Antibody variants against a TonB C-terminal domain-containing protein

The starting design is an antibody Fv that sits across two helical stretches and the neighbouring loops of a TonB C-terminal domain-containing protein from Pseudomonadota. All structures and outcomes here are computed predictions, untested by experiment.

Target: MLTALLAAVLIQTAPAPSPPPVVWAEPPRVETPPKALEAGASGSVVLRCVFMENGAATNCVVVSETPAGMGFGREAIRGVRTARAQPGQTGPREVRLNFSTR

Starting design: VH: QVQLVQSGAEVKKPGASVKVSCKGSGYTFADHGIHWVRQAPGQRLEWIGEIYPGFGQIKYNQKFKGRVTLTVDISASTAYMELSSLRSEDTAVYYCARTDEDEDGREYIAIWGQGTLVTVSS VL: DVVMTQSPLSLPVTPGEPASISCRSSQSLLFRDDDNYLNWYLQKPGQSPQLLIYGASNRASGVPDRFSGSGSGTDFTLKISRVEAEDVGVYYCMQDFYTSDTFGQGTKVEIK

Binder residues are marked HC (heavy chain) or LC (light chain), and numbering is sequential along each chain. The LC makes most of the contacts. Its first and third CDR loops place aromatic rings against target Pro34 and aspartates against target Lys35, Arg74 and Arg78. The second HC loop rests on target Ala68 and Gly69, while the third reaches target Arg74 and Arg81. Each mutant is compared with the baseline, the best design so far.

The first mutant has proline in place of LC Thr99, which lies against target Lys35 and Glu38 and makes a backbone hydrogen bond to the latter. The replacement is predicted to weaken binding. No reliable pose emerges, but proline lacks an amide hydrogen and restricts the backbone, so it may disturb that bond.

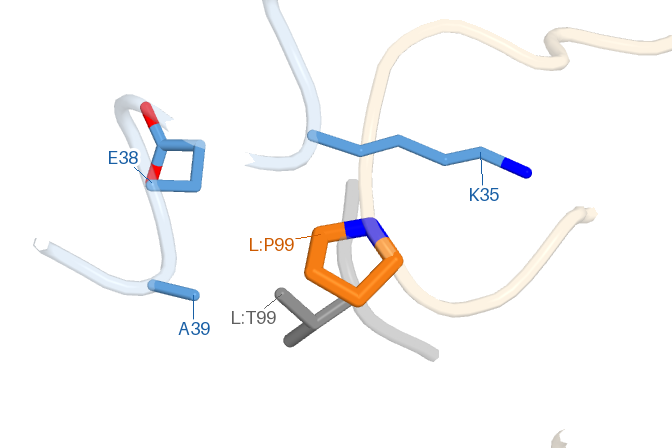
Proline (orange) in place of LC Thr99 (gray), with target Lys35, Glu38 and Ala39 (blue). Dashes in these pictures mark polar contacts in a single prediction; the text counts only contacts that most of the models share.

Histidine goes in place of LC Phe31, whose ring covers target Glu31, Thr32, Pro33, Pro34 and Glu75. Predicted binding weakens, and the complex is too uncertain to inspect. A smaller, more polar ring probably makes a poorer partner for the prolines.

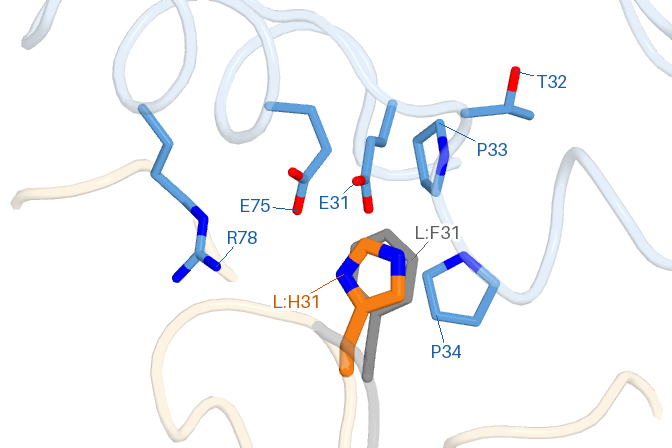
Histidine in place of LC Phe31, with target Glu31 to Pro34, Glu75 and Arg78.

Next is tryptophan in place of HC Tyr52, which rests on target Ala68 and Gly69. Binding is predicted to stay about the same, so tyrosine remains. Tryptophan touches the same residues, suggesting that this loop offers little extra surface to a larger ring.

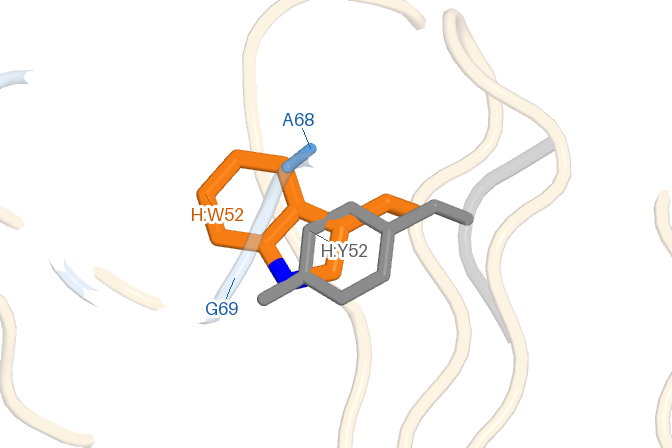
Tryptophan in place of HC Tyr52, with target Ala68 and Gly69.

Serine in place of LC Phe97 changes another ring that meets target Pro34. This is predicted to weaken binding, and the mutant has no dependable pose. Serine is likely too small and polar to cover the proline as phenylalanine does.

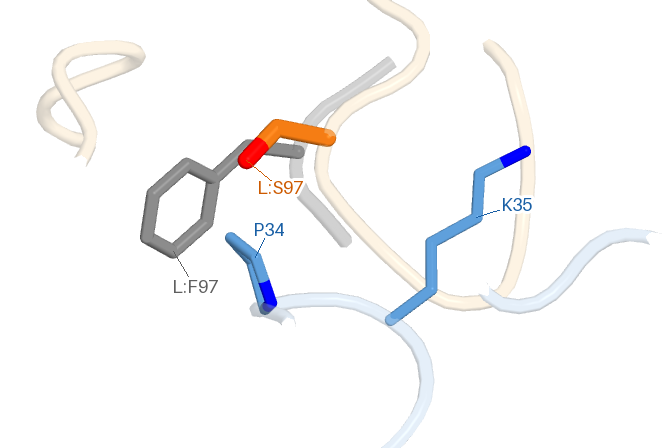
Serine in place of LC Phe97, with target Pro34 and Lys35.

Another mutant carries serine in place of LC Asp34, a salt-bridge partner of target Arg78. Weaker binding is predicted. The new contacts cannot be read with confidence, but a neutral hydroxyl would give up the charge pairing.

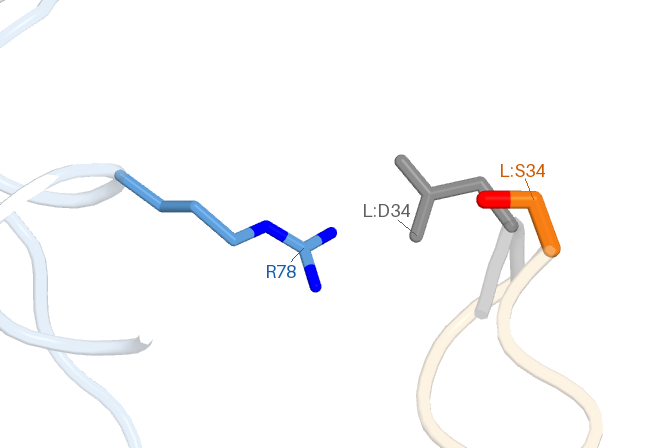
Serine in place of LC Asp34, with target Arg78.

Tyrosine in place of LC Thr99 brings a ring to the position beside target Lys35 and Glu38. The replacement is predicted to weaken binding and leaves the binder's placement uncertain. The ring may be too bulky to sit so near the helix.

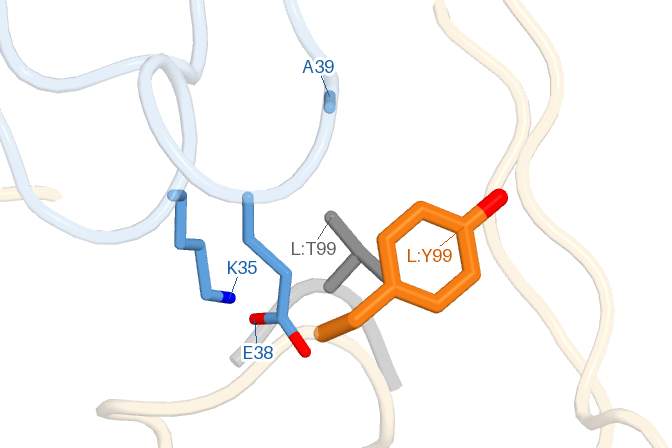
Tyrosine in place of LC Thr99, with target Lys35, Glu38 and Ala39.

Lysine in place of LC Thr99 puts a positive charge where threonine meets target Lys35 and Glu38. Predicted binding falls, with no trustworthy pose to examine. Lysine could in principle pair with the glutamate, but its flexibility and repulsion from the target's lysine may outweigh that.

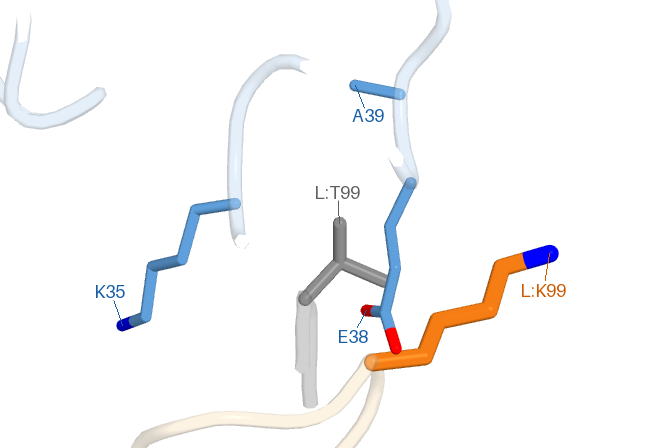
Lysine in place of LC Thr99, with target Lys35, Glu38 and Ala39.

Glutamine goes in place of LC Asp34, the aspartate paired with target Arg78. Binding is predicted to weaken greatly, and the pose is unresolved. Like serine, glutamine can form hydrogen bonds but has no charge, which suggests that the charge matters here. Its length may add to the penalty.

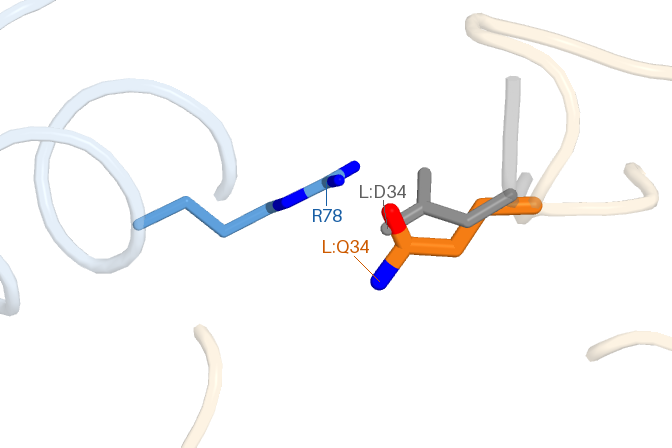
Glutamine in place of LC Asp34, with target Arg78.

Glutamate in place of LC Asp35 lengthens a side chain that bridges target Arg74 and Arg78, close to target Glu75. The prediction is a large loss of binding, without a reliable structure. Since the charge is unchanged, geometry is the likely cause: an extra methylene could push the carboxylate out of register with the arginines or toward the target's glutamate.

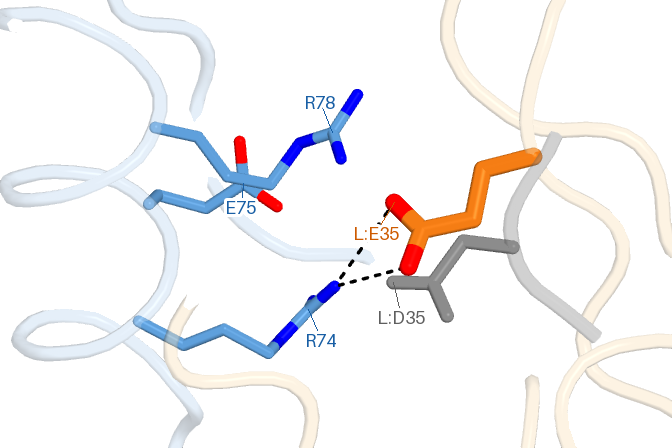
Glutamate in place of LC Asp35, with target Arg74, Glu75 and Arg78.

Isoleucine in place of LC Thr99 puts a hydrocarbon side chain where threonine meets target Lys35 and Glu38. It is predicted to strengthen binding greatly, and this mutant becomes the baseline. Isoleucine keeps those contacts and the backbone hydrogen bond, and also reaches target Ala39. Elsewhere, HC Lys59 no longer lies close to the like charge of target Lys35. Isoleucine shares threonine's branch at the beta carbon, which proline, tyrosine and lysine lack, so it plausibly preserves the loop's shape while adding nonpolar surface against the helix.

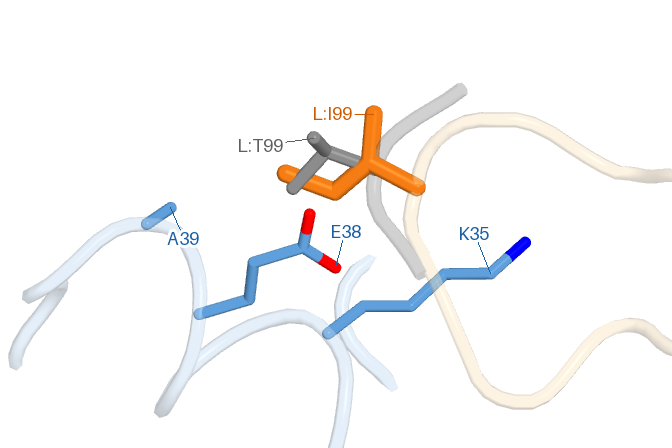
Isoleucine in place of LC Thr99, with target Lys35, Glu38 and Ala39.

Leucine goes in place of LC Asp96, which only grazes target Lys35. The replacement is predicted to weaken binding. Leucine makes just as little contact, but HC Lys59 is again near target Lys35, and HC Glu101 and HC Glu107 approach target Glu65. LC Phe31 loses its contact with target Glu31, and LC Arg32 its hydrogen bond to the backbone of target Arg29. The aspartate may help offset the positive charge around the lysines.

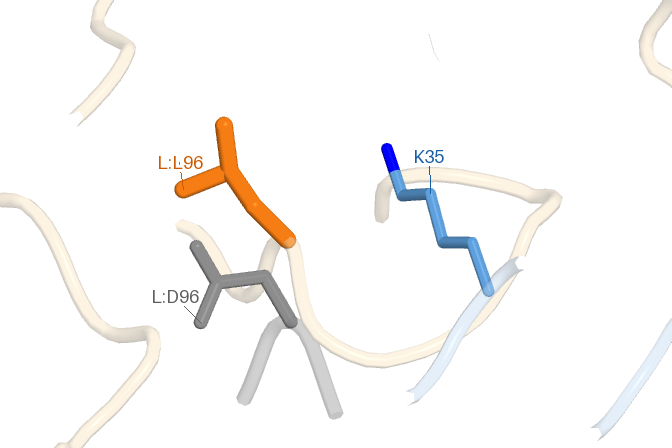
Leucine in place of LC Asp96, with target Lys35.

The next mutant has methionine in place of LC Phe31, which in this baseline covers target Glu31, Pro33, Pro34 and Glu75. Predicted binding drops sharply. Methionine touches the same residues, but the salt bridge from LC Asp35 to target Arg78 disappears. Taken with the histidine result, this suggests a need for a rigid, nonpolar ring, which may also hold neighbouring side chains in position.

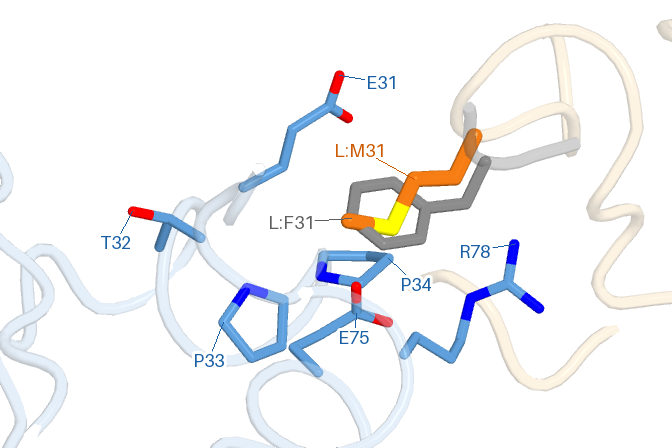
Methionine in place of LC Phe31, with target Glu31 to Pro34, Glu75 and Arg78.

Alanine in place of HC Tyr52 removes the ring lying on target Ala68 and Gly69. Little change in binding is predicted, and the baseline stands. Alanine only brushes the glycine, and HC Phe55 loses its contact with target Ala68. With both larger and smaller residues tolerated, this packing appears to contribute little.

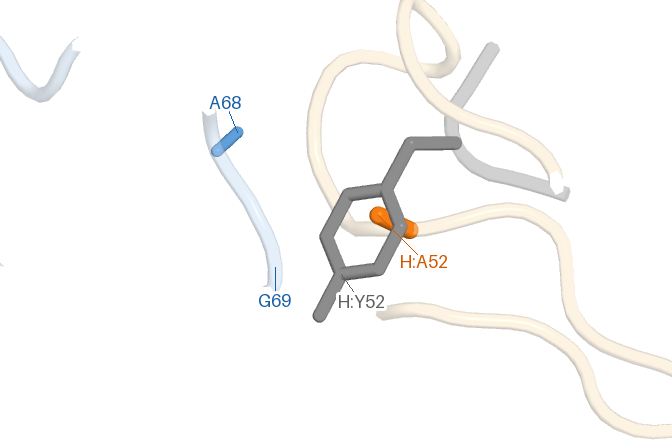
Alanine in place of HC Tyr52, with target Ala68 and Gly69.

Aspartate goes in place of HC Phe55, whose ring leans on target Ala68. This is predicted to strengthen binding, and it joins LC Ile99 in the baseline. The aspartate forms a hydrogen bond to the backbone of that alanine, although LC Arg32 loses its bond to target Arg29. An exposed loop backbone probably suits a short polar partner better than a large hydrophobic one.

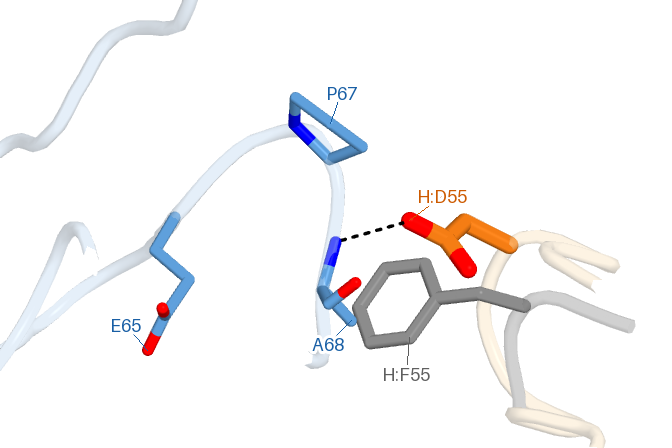
Aspartate in place of HC Phe55, with target Glu65, Pro67 and Ala68.

Lysine in place of LC Asp96 reverses the charge of a residue in marginal contact with target Lys35. Binding is predicted to weaken. The two lysines now lie close together and presumably repel. As with leucine, the result suggests that a negative charge is useful here even without a direct salt bridge.

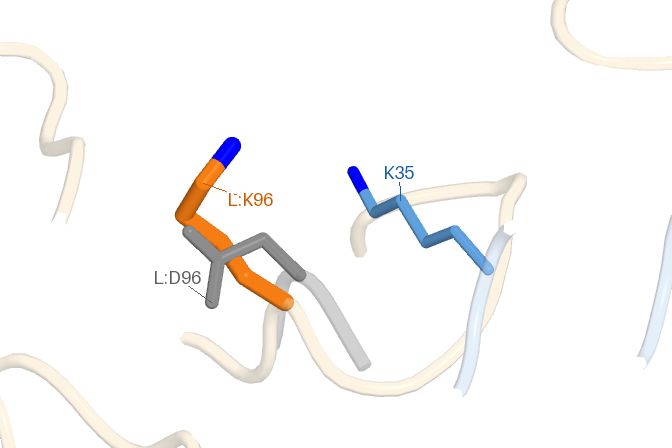
Lysine in place of LC Asp96, with target Lys35.

Asparagine goes in place of HC Arg106, which lies against the similarly charged target Arg74. Predicted binding is essentially unchanged, so the replacement is not carried forward. Asparagine keeps the contact and adds a hydrogen bond, and LC Tyr37 now touches the same arginine. LC Arg32 regains its bond to target Arg29 and is no longer near target Arg78. These contacts look favorable and do not explain the neutral result.

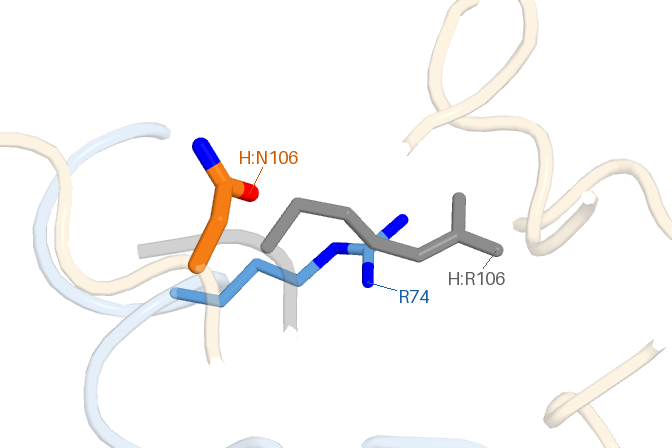
Asparagine in place of HC Arg106, with target Arg74.

Alanine in place of LC Tyr98 removes a ring that rests on target Glu38. Binding is predicted to hold roughly steady, and tyrosine stays. Alanine makes only glancing contact with target Lys35 and Glu38, while LC Arg32 recovers its bond to target Arg29. The ring seems to add little.

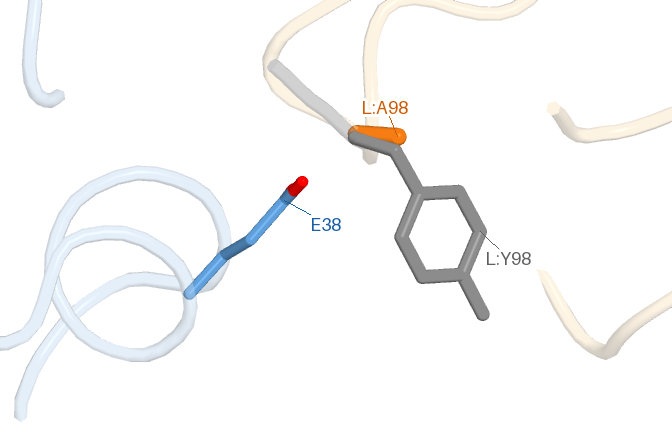
Alanine in place of LC Tyr98, with target Glu38.

Phenylalanine goes in place of LC Asp101, which forms a salt bridge with target Lys35. The replacement is predicted to weaken binding severely. No credible pose results, but a bulky neutral ring would deprive the lysine of its partner and might crowd it.

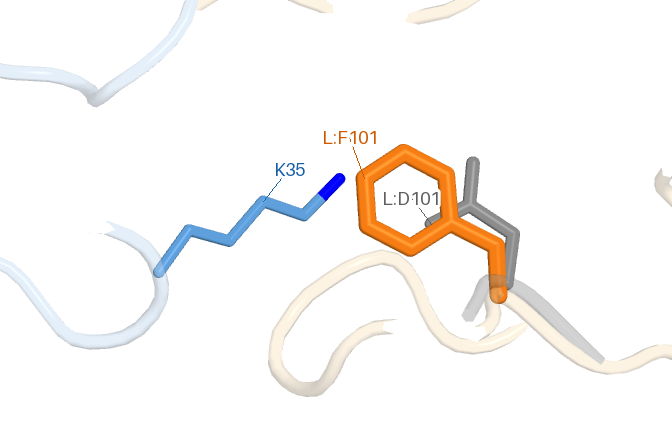
Phenylalanine in place of LC Asp101, laid onto the baseline's pose, with target Lys35.

The best design in the series has isoleucine in place of LC Thr99 and aspartate in place of HC Phe55. It is predicted to bind far more strongly than the starting design, and its interface is modelled with confidence.

Final design: VH: QVQLVQSGAEVKKPGASVKVSCKGSGYTFADHGIHWVRQAPGQRLEWIGEIYPGDGQIKYNQKFKGRVTLTVDISASTAYMELSSLRSEDTAVYYCARTDEDEDGREYIAIWGQGTLVTVSS VL: DVVMTQSPLSLPVTPGEPASISCRSSQSLLFRDDDNYLNWYLQKPGQSPQLLIYGASNRASGVPDRFSGSGSGTDFTLKISRVEAEDVGVYYCMQDFYISDTFGQGTKVEIK

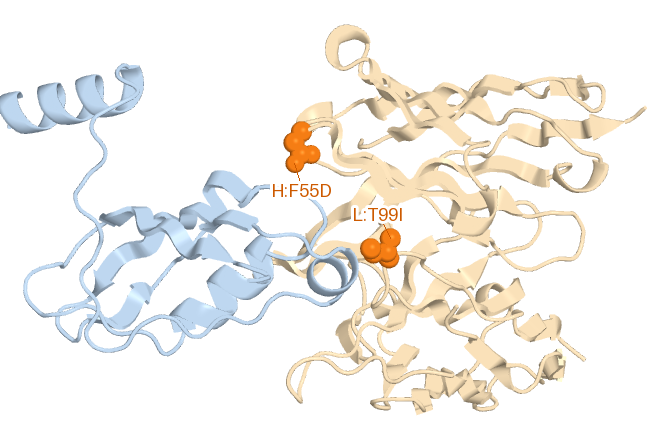
The whole final complex, with the target pale blue, the binder pale orange and side chains that differ from the start as orange spheres.

Against this target, the predictions favor a binder whose LC combines nonpolar packing with well-placed negative charge. They favor LC Phe31 and LC Phe97 around target Pro34, and the branched, nonpolar LC Ile99 against target Lys35, Glu38 and Ala39. The basic side chains are best met by aspartates: LC Asp34 for target Arg78, LC Asp35 for target Arg74 and Arg78, and LC Asp101 for target Lys35, with LC Asp96 nearby. On the HC, Asp55 is preferred to a phenyl ring beside the backbone of target Ala68.

HC positions 52 and 106 and LC position 98 tolerate the replacements tried, with no predicted gain. The predictions argue against neutralizing or reversing the LC charges tested, lengthening LC Asp35, exchanging the LC phenylalanines for polar or flexible residues, and placing proline, tyrosine or lysine at LC position 99.